# Shaping a minibinder for a nuclear transport factor 2 family protein

How can a small protein cover a patch of aromatic and aliphatic side chains while satisfying the charges and backbone groups among them? Burying greasy surface is favorable, but polar groups stripped of water need new partners. That is the problem posed by this site on a nuclear transport factor 2 family protein from Bacteroidota.

Target sequence, possibly one domain of the protein: MKQLVFILSLLLSLSLHSQTENDKKEIKSIIKTIAEGWKERDVAKTTKHYDDKVDWTNAFGDRMQSKADLKTLLTEIYSLDFVMKGKSESQYKDINFLTPEIAIVRSKTVVKGQEWGDGTAMKDRHNHHLMVFQKKDKEWKVISHLISQAWIKK

Starting 68-residue minibinder: SSDDSLYEQAAKLARLYLRRYGSERASSFTLASLPPDEQEAIRELARDNGVTEKEALRALEEALVMAV

Co-folded model of the target and the binder:
Amino acid sequence: MKQLVFILSLLLSLSLHSQTENDKKEIKSIIKTIAEGWKERDVAKTTKHYDDKVDWTNAFGDRMQSKADLKTLLTEIYSLDFVMKGKSESQYKDINFLTPEIAIVRSKTVVKGQEWGDGTAMKDRHNHHLMVFQKKDKEWKVISHLISQAWIKK
Amino acid sequence: SSDDSLYEQAAKLARLYLRRYGSERASSFTLASLPPDEQEAIRELARDNGVTEKEALRALEEALVMAV
């Protein structure tokens, strides 16, 4: 009986570790898909894994409280060349699981090589992200996303 | 309000811009390329703050990049 309990406990621990590593890969894949949507100016791709009732907050503190509202905003943003030009570079992604179904992600991206509407060079934009992921029906969704932006410490 | 900075006023204008303008896909963001009512809003921003129209437009551009 003691040997069986030990073996079952070991098997359970190995299974939980494998699930966590798979969940990290899925979350990283979603973040990559979001970045690709931004690069391609593809609103559907950017928002594919956002929850329908996502709570999204920009650097002004403006709040979108649905995927539909976020899609409307991004449609307007993606039409602005001076906002969308440049290259976005990921600097880090820190994934912390609070439960098997809830993850907090802190990440940073830097947008380089942008120009203002008159063609003058824009300084690098430093974007910090706080994202909350929830696993729903075996799929990870972004349920909250807050963005902070710094201009080289503003 | 009279206490609002240029940047606070530009942020308010950017929020109005993002709610009004999704159907026109401007490839250029210059004063001359904007609709007349938006050109006038930028001129008003400049007058109210004692800055040039170029400075007011830049403040709006800064607010728009912070919207993302």

Nothing here is measured: all structures and effects on binding are computed. Each variant alters the binder and is compared with the best design so far.

## Phe29Trp + Glu61Leu

The binder's loop residue Phe29 rests on target Leu80 and Phe82. Its Glu61, in helix 3, lies against target Phe82 and Trp116 and hydrogen-bonds to the Gly117 backbone. Does Phe29Trp + Glu61Leu damage binding?

Prediction: It does; binding suffers. No reliable bound arrangement emerges, so contacts cannot explain the loss. The starting design stays.

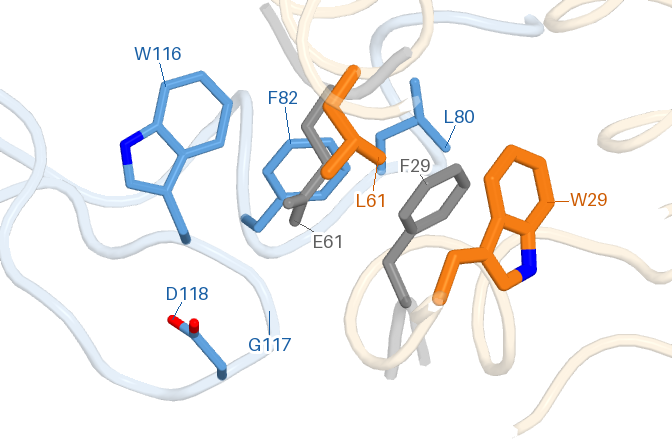
Phe29Trp + Glu61Leu near target Leu80, Phe82 and Trp116, with old side chains gray, new ones orange and target residues blue. Throughout, dashed lines are the polar contacts of just the one model drawn; only those that persist from model to model count as bonds in the text.

## Glu61Leu

Does Glu61Leu alone, replacing the binder's link to target Gly117, give a tighter hold?

Prediction: Seemingly not; the grip loosens greatly. The binder's placement is uncertain, but leucine's side chain cannot hydrogen-bond, a plausible cause. The change is dropped.

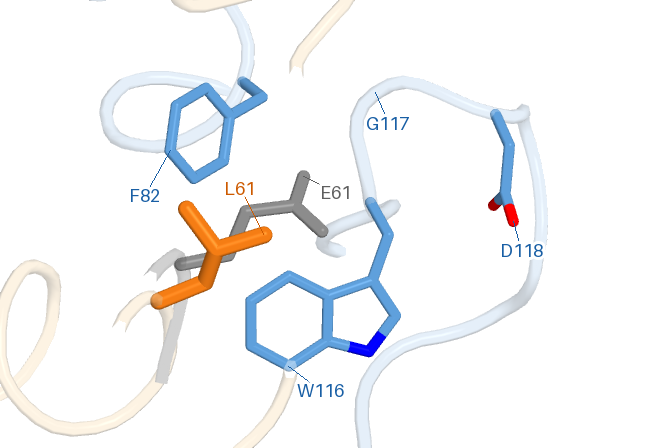
Glu61Leu beside target Phe82, Trp116 and Gly117.

## Glu61Ala + Val68Ile

The binder's terminal Val68 touches target Trp38, Ile77 and Val83, while its Glu61 spans target Phe82, Trp116 and Gly117. Could you tell me whether Glu61Ala + Val68Ile loses or gains affinity?

Prediction: It loses much affinity and is discarded. No dependable structure results. Removing glutamate again seems the likelier cause, though this pair cannot establish that.

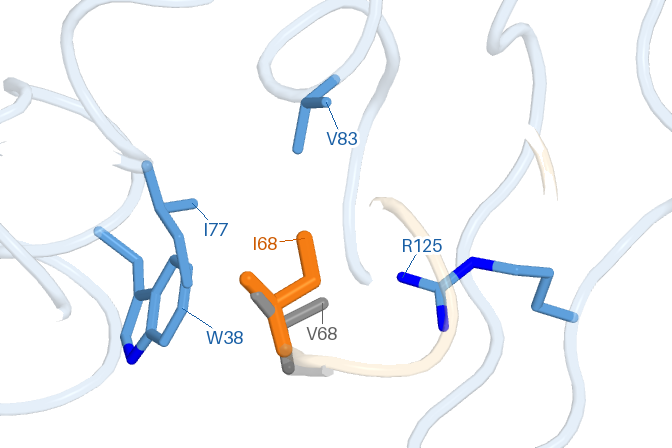
Val68Ile among target Trp38, Ile77 and Val83.

## Glu24Leu + Ala67Pro

The binder's loop residue Glu24 has no lasting partner. Its Ala67, ending helix 3, touches target Phe60 and bonds through its backbone to target Asn58. Is Glu24Leu + Ala67Pro a better binder, worse or equivalent?

Prediction: A worse binder, of uncertain placement, and not kept. Proline lacks a backbone NH and could disturb the helix or the Asn58 bond, but neither change is isolated.

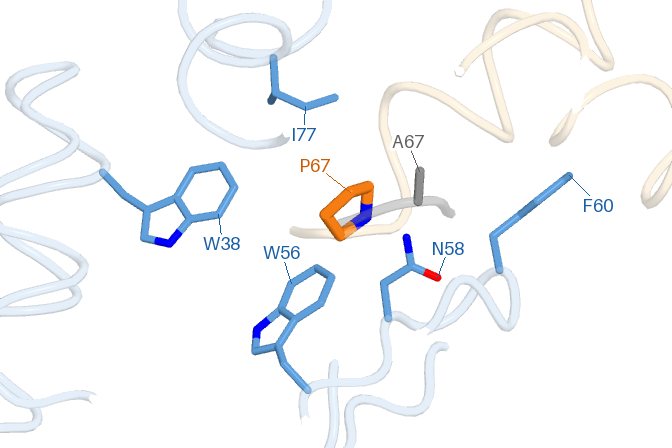
Ala67Pro near target Asn58 and Phe60.

## Tyr7Gln + Ala26Val

Neither binder Tyr7, in helix 1, nor Ala26, in the following loop, consistently touches the target. Briefly: Tyr7Gln + Ala26Val and binding?

Prediction: The pair improves it, and both changes carry forward. Val26 rests on target Leu80 and forms backbone-to-backbone hydrogen bonds with Ser79 and Asp81. Binder Arg25 now meets target Asp81, though it also nears the target's like-charged Arg41. Gln7 makes no lasting contact, so valine anchoring the loop is a likely but unproven explanation.

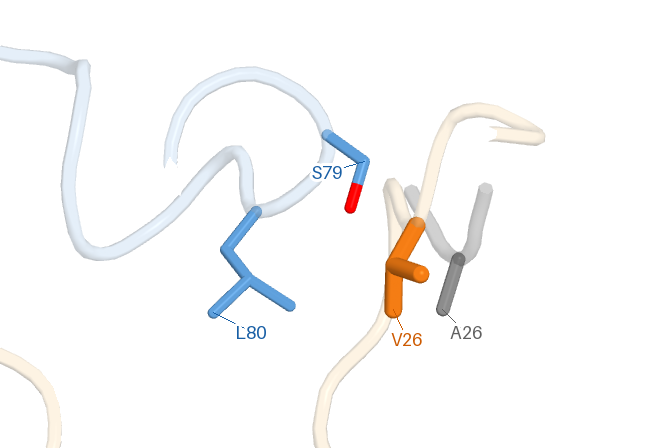
Ala26Val beside target Ser79 and Leu80.

## Ala11Leu + Glu24Tyr

Binder Ala11, in helix 1, meets target Phe60, and binder Glu24 grazes target Ser79. With Ala11Leu + Glu24Tyr, would the complex be more or less stable?

Prediction: Less stable, so neither stays. The larger side chains find no new partners, and binder Arg25 no longer nestles against target Asp81. Either could be an awkward fit.

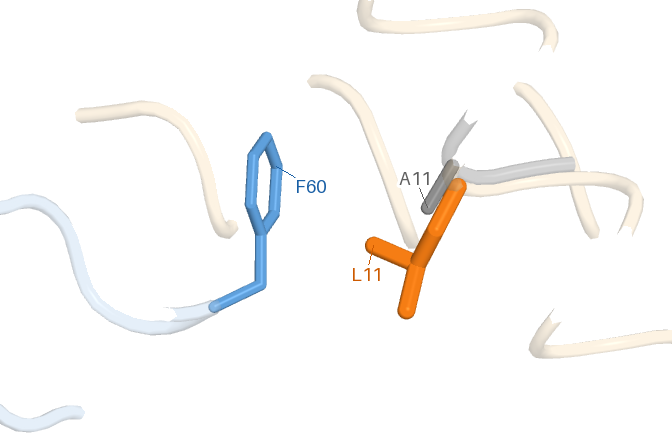
Ala11Leu against target Phe60.

## Val68Ile

Binder Val68 now sits against target Trp38 and Ile77. Does Val68Ile alone damage binding?

Prediction: It doesn't; binding is about the same, and valine stays. Isoleucine keeps both partners, which suggests that Glu61Ala drove the earlier pair's loss.

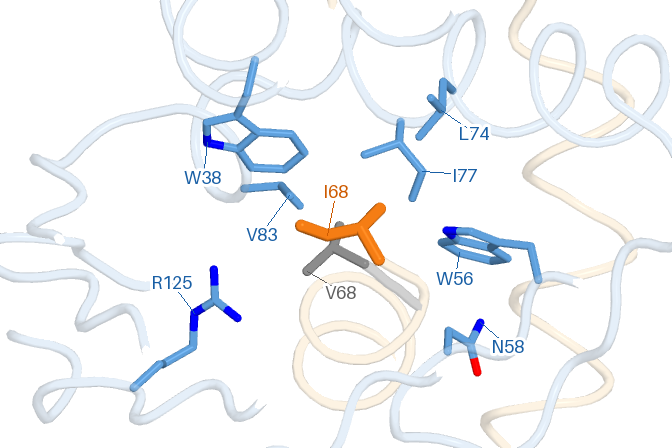
Val68Ile surrounded by target residues including Trp38, Trp56 and Ile77.

## Val26Thr + Arg58Val

Binder Val26 lies along target Ser79, Leu80 and Asp81. Binder Arg58, in helix 3, leans on target Trp116, salt-bridges to Asp118 and hydrogen-bonds to Thr120. Does Val26Thr + Arg58Val hold on more tightly?

Prediction: Seemingly not; its grip loosens sharply, and both are dropped. No trustworthy arrangement emerges. Valine cannot replace arginine's polar bonds, but either change could contribute.

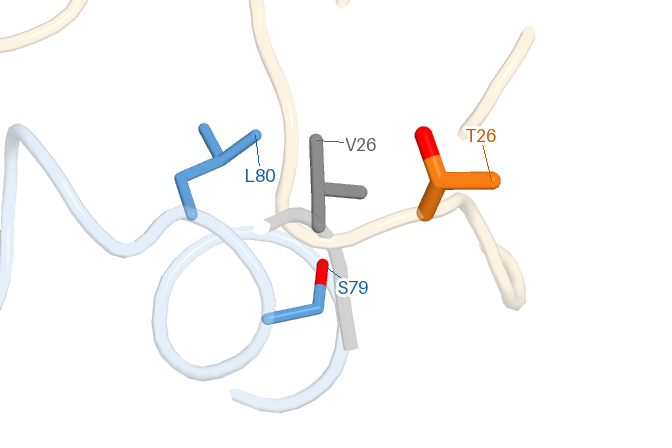
Val26Thr near target Ser79 and Leu80.

## Val26Thr

Could you say whether Val26Thr alone, altering the binder side chain that covers target Leu80, loses or gains affinity?

Prediction: It loses affinity, so valine stays. Thr26 merely brushes target Ser79, the backbone bonds vanish, and binder Arg25 loses its salt bridge to target Asp81. A hydroxyl probably suits Leu80 less than a methyl does. The pair's greater loss suggests that binder Arg58 matters too.

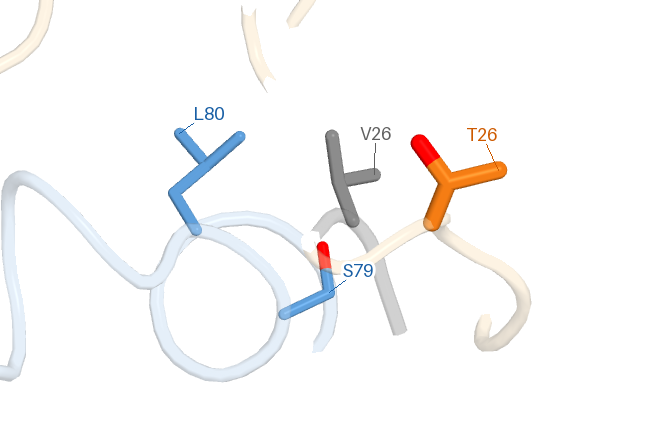
Val26Thr beside target Ser79 and Leu80.

## Met66Thr + Val68Leu

Binder Met66, in helix 3, touches target Ala59 and Phe60, sharing a backbone bond with Ala59. Binder Val68 meets target Trp38 and Ile77. Is Met66Thr + Val68Leu better, worse or equivalent?

Prediction: Equivalent, and not adopted. Leu68 also reaches target Val83. Thr66 hydrogen-bonds to target Gln149 but gives up the Ala59 bond, and binder Val65 loses its own bond to Gln149. Gains and losses may cancel.

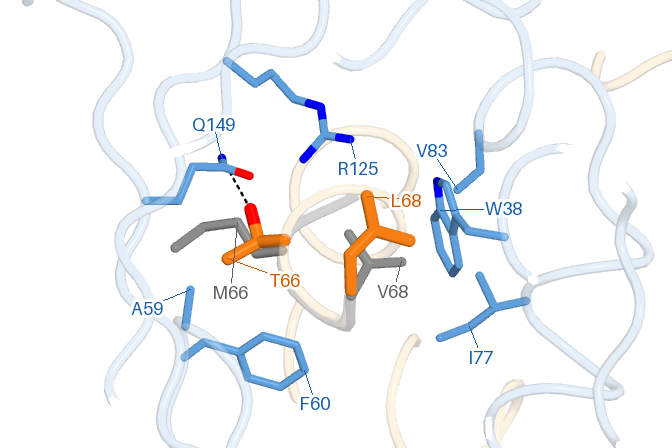
Met66Thr + Val68Leu near target Trp38, Ala59, Val83 and Gln149.

## Ser23Gly

The binder's loop residue Ser23 only skims target Thr75 and Ser79. Briefly: Ser23Gly and binding?

Prediction: The change improves it and is kept. The Gly23 backbone hydrogen-bonds to target Glu76, perhaps because glycine permits a turn that other residues find strained.

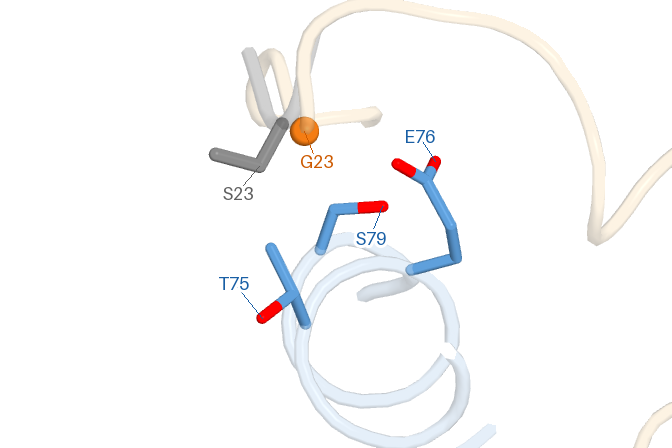
Ser23Gly beside target Thr75, Glu76 and Ser79.

## Glu61Pro

Binder Glu61 still engages target Phe82, Trp116 and Gly117. If Glu61Pro went in, would the complex be more or less stable?

Prediction: Far less stable, so glutamate stays. Proline retains only Phe82, and the binder shifts, pulling its Leu18 off target Leu73 and Ile77. A lost hydrogen bond and a distorted helix probably both contribute.

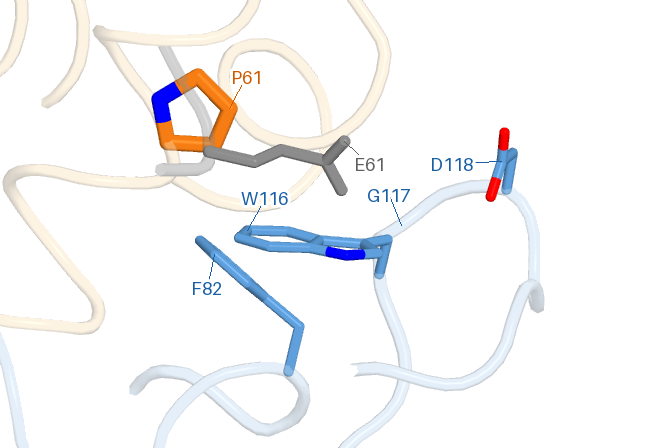
Glu61Pro near target Phe82, Trp116 and Gly117.

## Phe29Ile + Glu62Lys

Binder Phe29 touches target Phe82, and binder Glu62, in helix 3, touches target Trp116. Does Phe29Ile + Glu62Lys damage binding?

Prediction: It does; binding suffers, and neither is kept. Both contacts survive and Lys62 reaches target Trp151, but binder Arg20 loses its bonds to target Glu76 and Ser79. The contacts do not reveal which change is responsible.

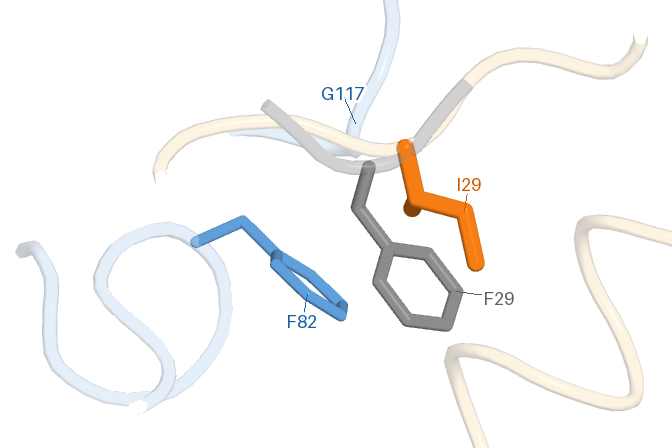
Phe29Ile near target Phe82 and Gly117.

## Gly23Leu + Met66His

Binder Gly23 bonds to target Glu76, while binder Met66 lies on target Ala59 and Phe60. Does Gly23Leu + Met66His hold on more tightly?

Prediction: Seemingly not; its grip is far looser, and both are dropped. His66 gains target Gln149 and Trp151, but binder Val65 loses Trp151. Leu23 has no steady partner, and binder Arg20 loses its hydrogen bond and salt bridge. A stiffer loop, crowding by histidine, or both could explain this.

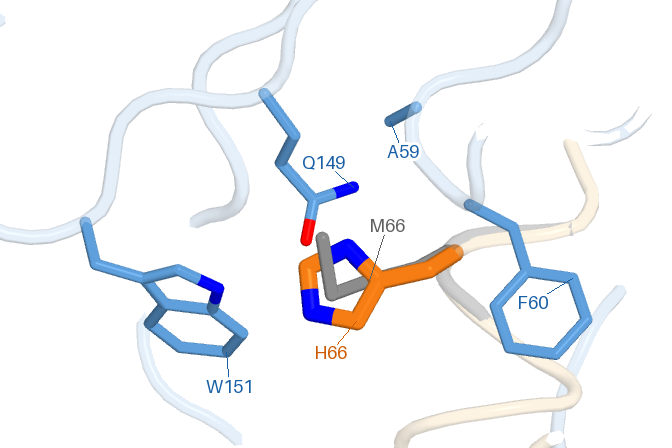
Met66His among target Ala59, Phe60, Gln149 and Trp151.

## Arg19Lys + Glu38Met

Binder Arg19, in helix 1, and Glu38, in helix 2, lack steady target contacts. Could you tell me whether Arg19Lys + Glu38Met loses or gains affinity?

Prediction: Neither gain nor loss, and the pair is set aside. The replacements also make no lasting contact. Binder Arg20 again loses its bonds, suggesting that this alone does not explain the preceding setbacks.

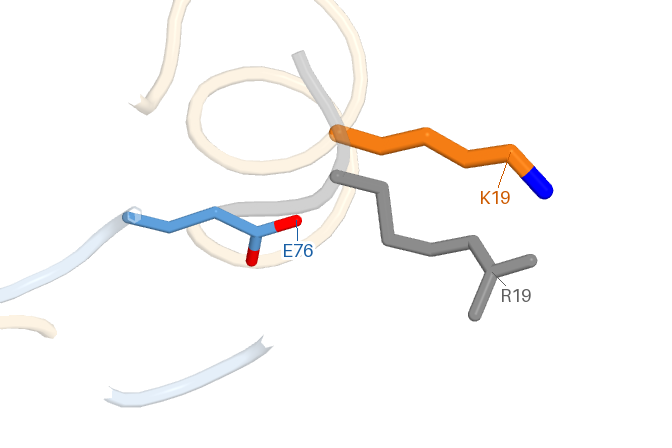
Arg19Lys with target Glu76.

## Glu61Asp + Leu64Ile

In binder helix 3, Glu61 reaches the target's Gly117 backbone, and Leu64 covers target Leu80 and Phe82. Is Glu61Asp + Leu64Ile better, worse or equivalent?

Prediction: A far worse binder, with no reliable placement, and it is discarded. Aspartate keeps the charge but may be too short, while isoleucine's branching may disturb the helix. Their effects are not separated.

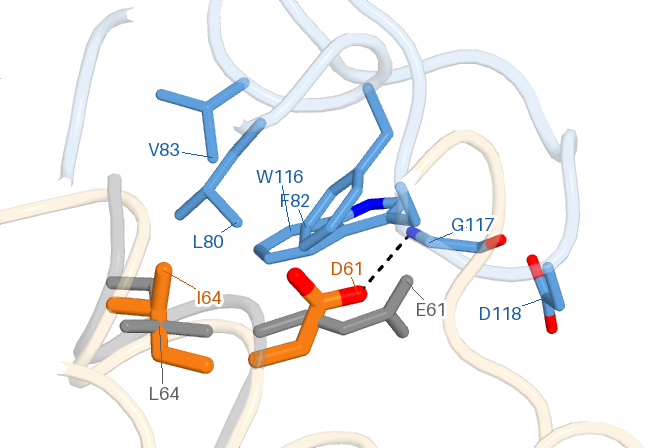
Glu61Asp + Leu64Ile near target Leu80, Phe82, Trp116 and Gly117.

## Ala11Ile

Binder Ala11 offers target Phe60 only a methyl group. Briefly: Ala11Ile and binding?

Prediction: The change improves it and carries forward. Ile11 keeps the contact, and binder Ala67 regains Phe60, probably burying the ring more fully. Leucine appeared here only alongside Glu24Tyr, so its result need not argue against bulk.

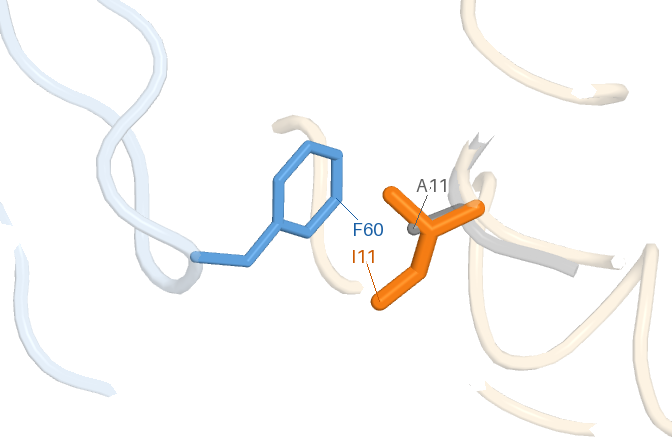
Ala11Ile against target Phe60.

## Glu24Lys + Ser27Thr

In the binder's loop, Glu24 grazes target Ser79 and Ser27 grazes target Asp81. Would Glu24Lys + Ser27Thr make the complex more or less stable?

Prediction: About equally stable, so neither is adopted. Thr27 settles against Asp81, apparently to little effect, and Lys24 remains peripheral.

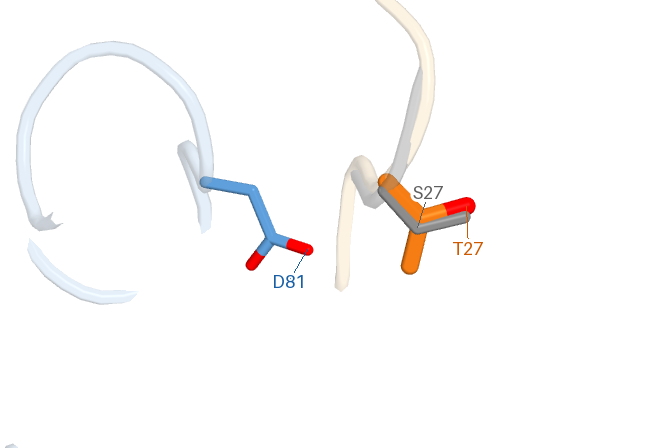
Ser27Thr beside target Asp81.

## Glu8Ala + Ala14Met

Binder Glu8 and Ala14, both in helix 1, have no regular target partners. Does Glu8Ala + Ala14Met damage binding?

Prediction: It doesn't; binding improves, and both are kept. Met14 reaches target Phe60, and binder Val68 gains target Trp56, while Ala8 has no steady contact. Extra cover for Phe60 is a plausible reason, although neither change is tested alone.

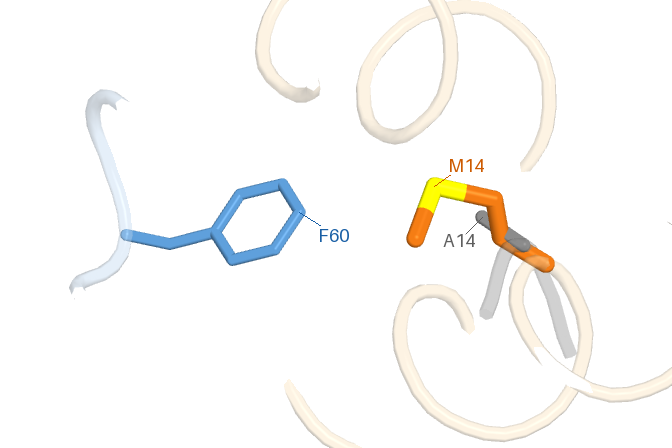
Ala14Met beside target Phe60.

## What does this target want from a binder?

The best design overall carries Tyr7Gln + Glu8Ala + Ala11Ile + Ala14Met + Ser23Gly + Ala26Val. It is predicted to bind far better than the starting design, through a confidently modelled interface.

Final sequence: SSDDSLQAQAIKLMRLYLRRYGGERVSSFTLASLPPDEQEAIRELARDNGVTEKEALRALEEALVMAV

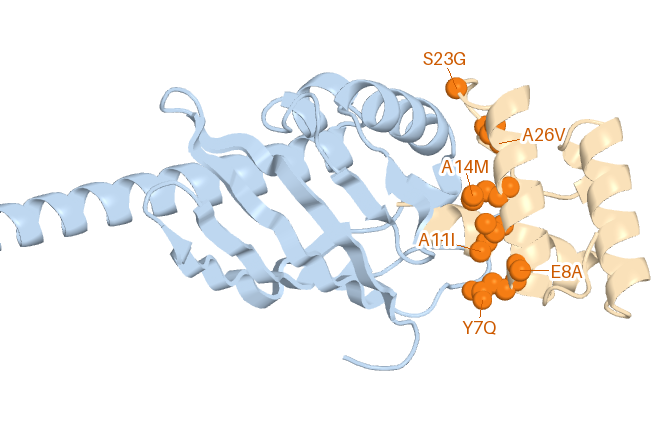
The whole final complex, with the target pale blue, the binder pale orange and side chains that differ from the start as orange spheres.

The predictions favor preserving the binder's helix 3, above all Glu61, whose length and carboxylate let it lie against target Phe82 and Trp116 while bonding to Gly117. They also favor keeping binder Arg58, which pairs with target Asp118. Binder Leu64 through Val68 add hydrophobic contacts and backbone bonds, and position 68 appears to accept valine, isoleucine or leucine.

Elsewhere on the binder, they favor hydrophobic Ile11 and probably Met14 around target Phe60, flexible Gly23 in the loop, and nonpolar Val26 over target Leu80, with its backbone paired to the target's.

They argue against replacing binder Glu61 or making position 26 polar. Less certainly, since the evidence comes from paired changes, they disfavor proline at binder position 67, bulk at 23 and replacing Phe29.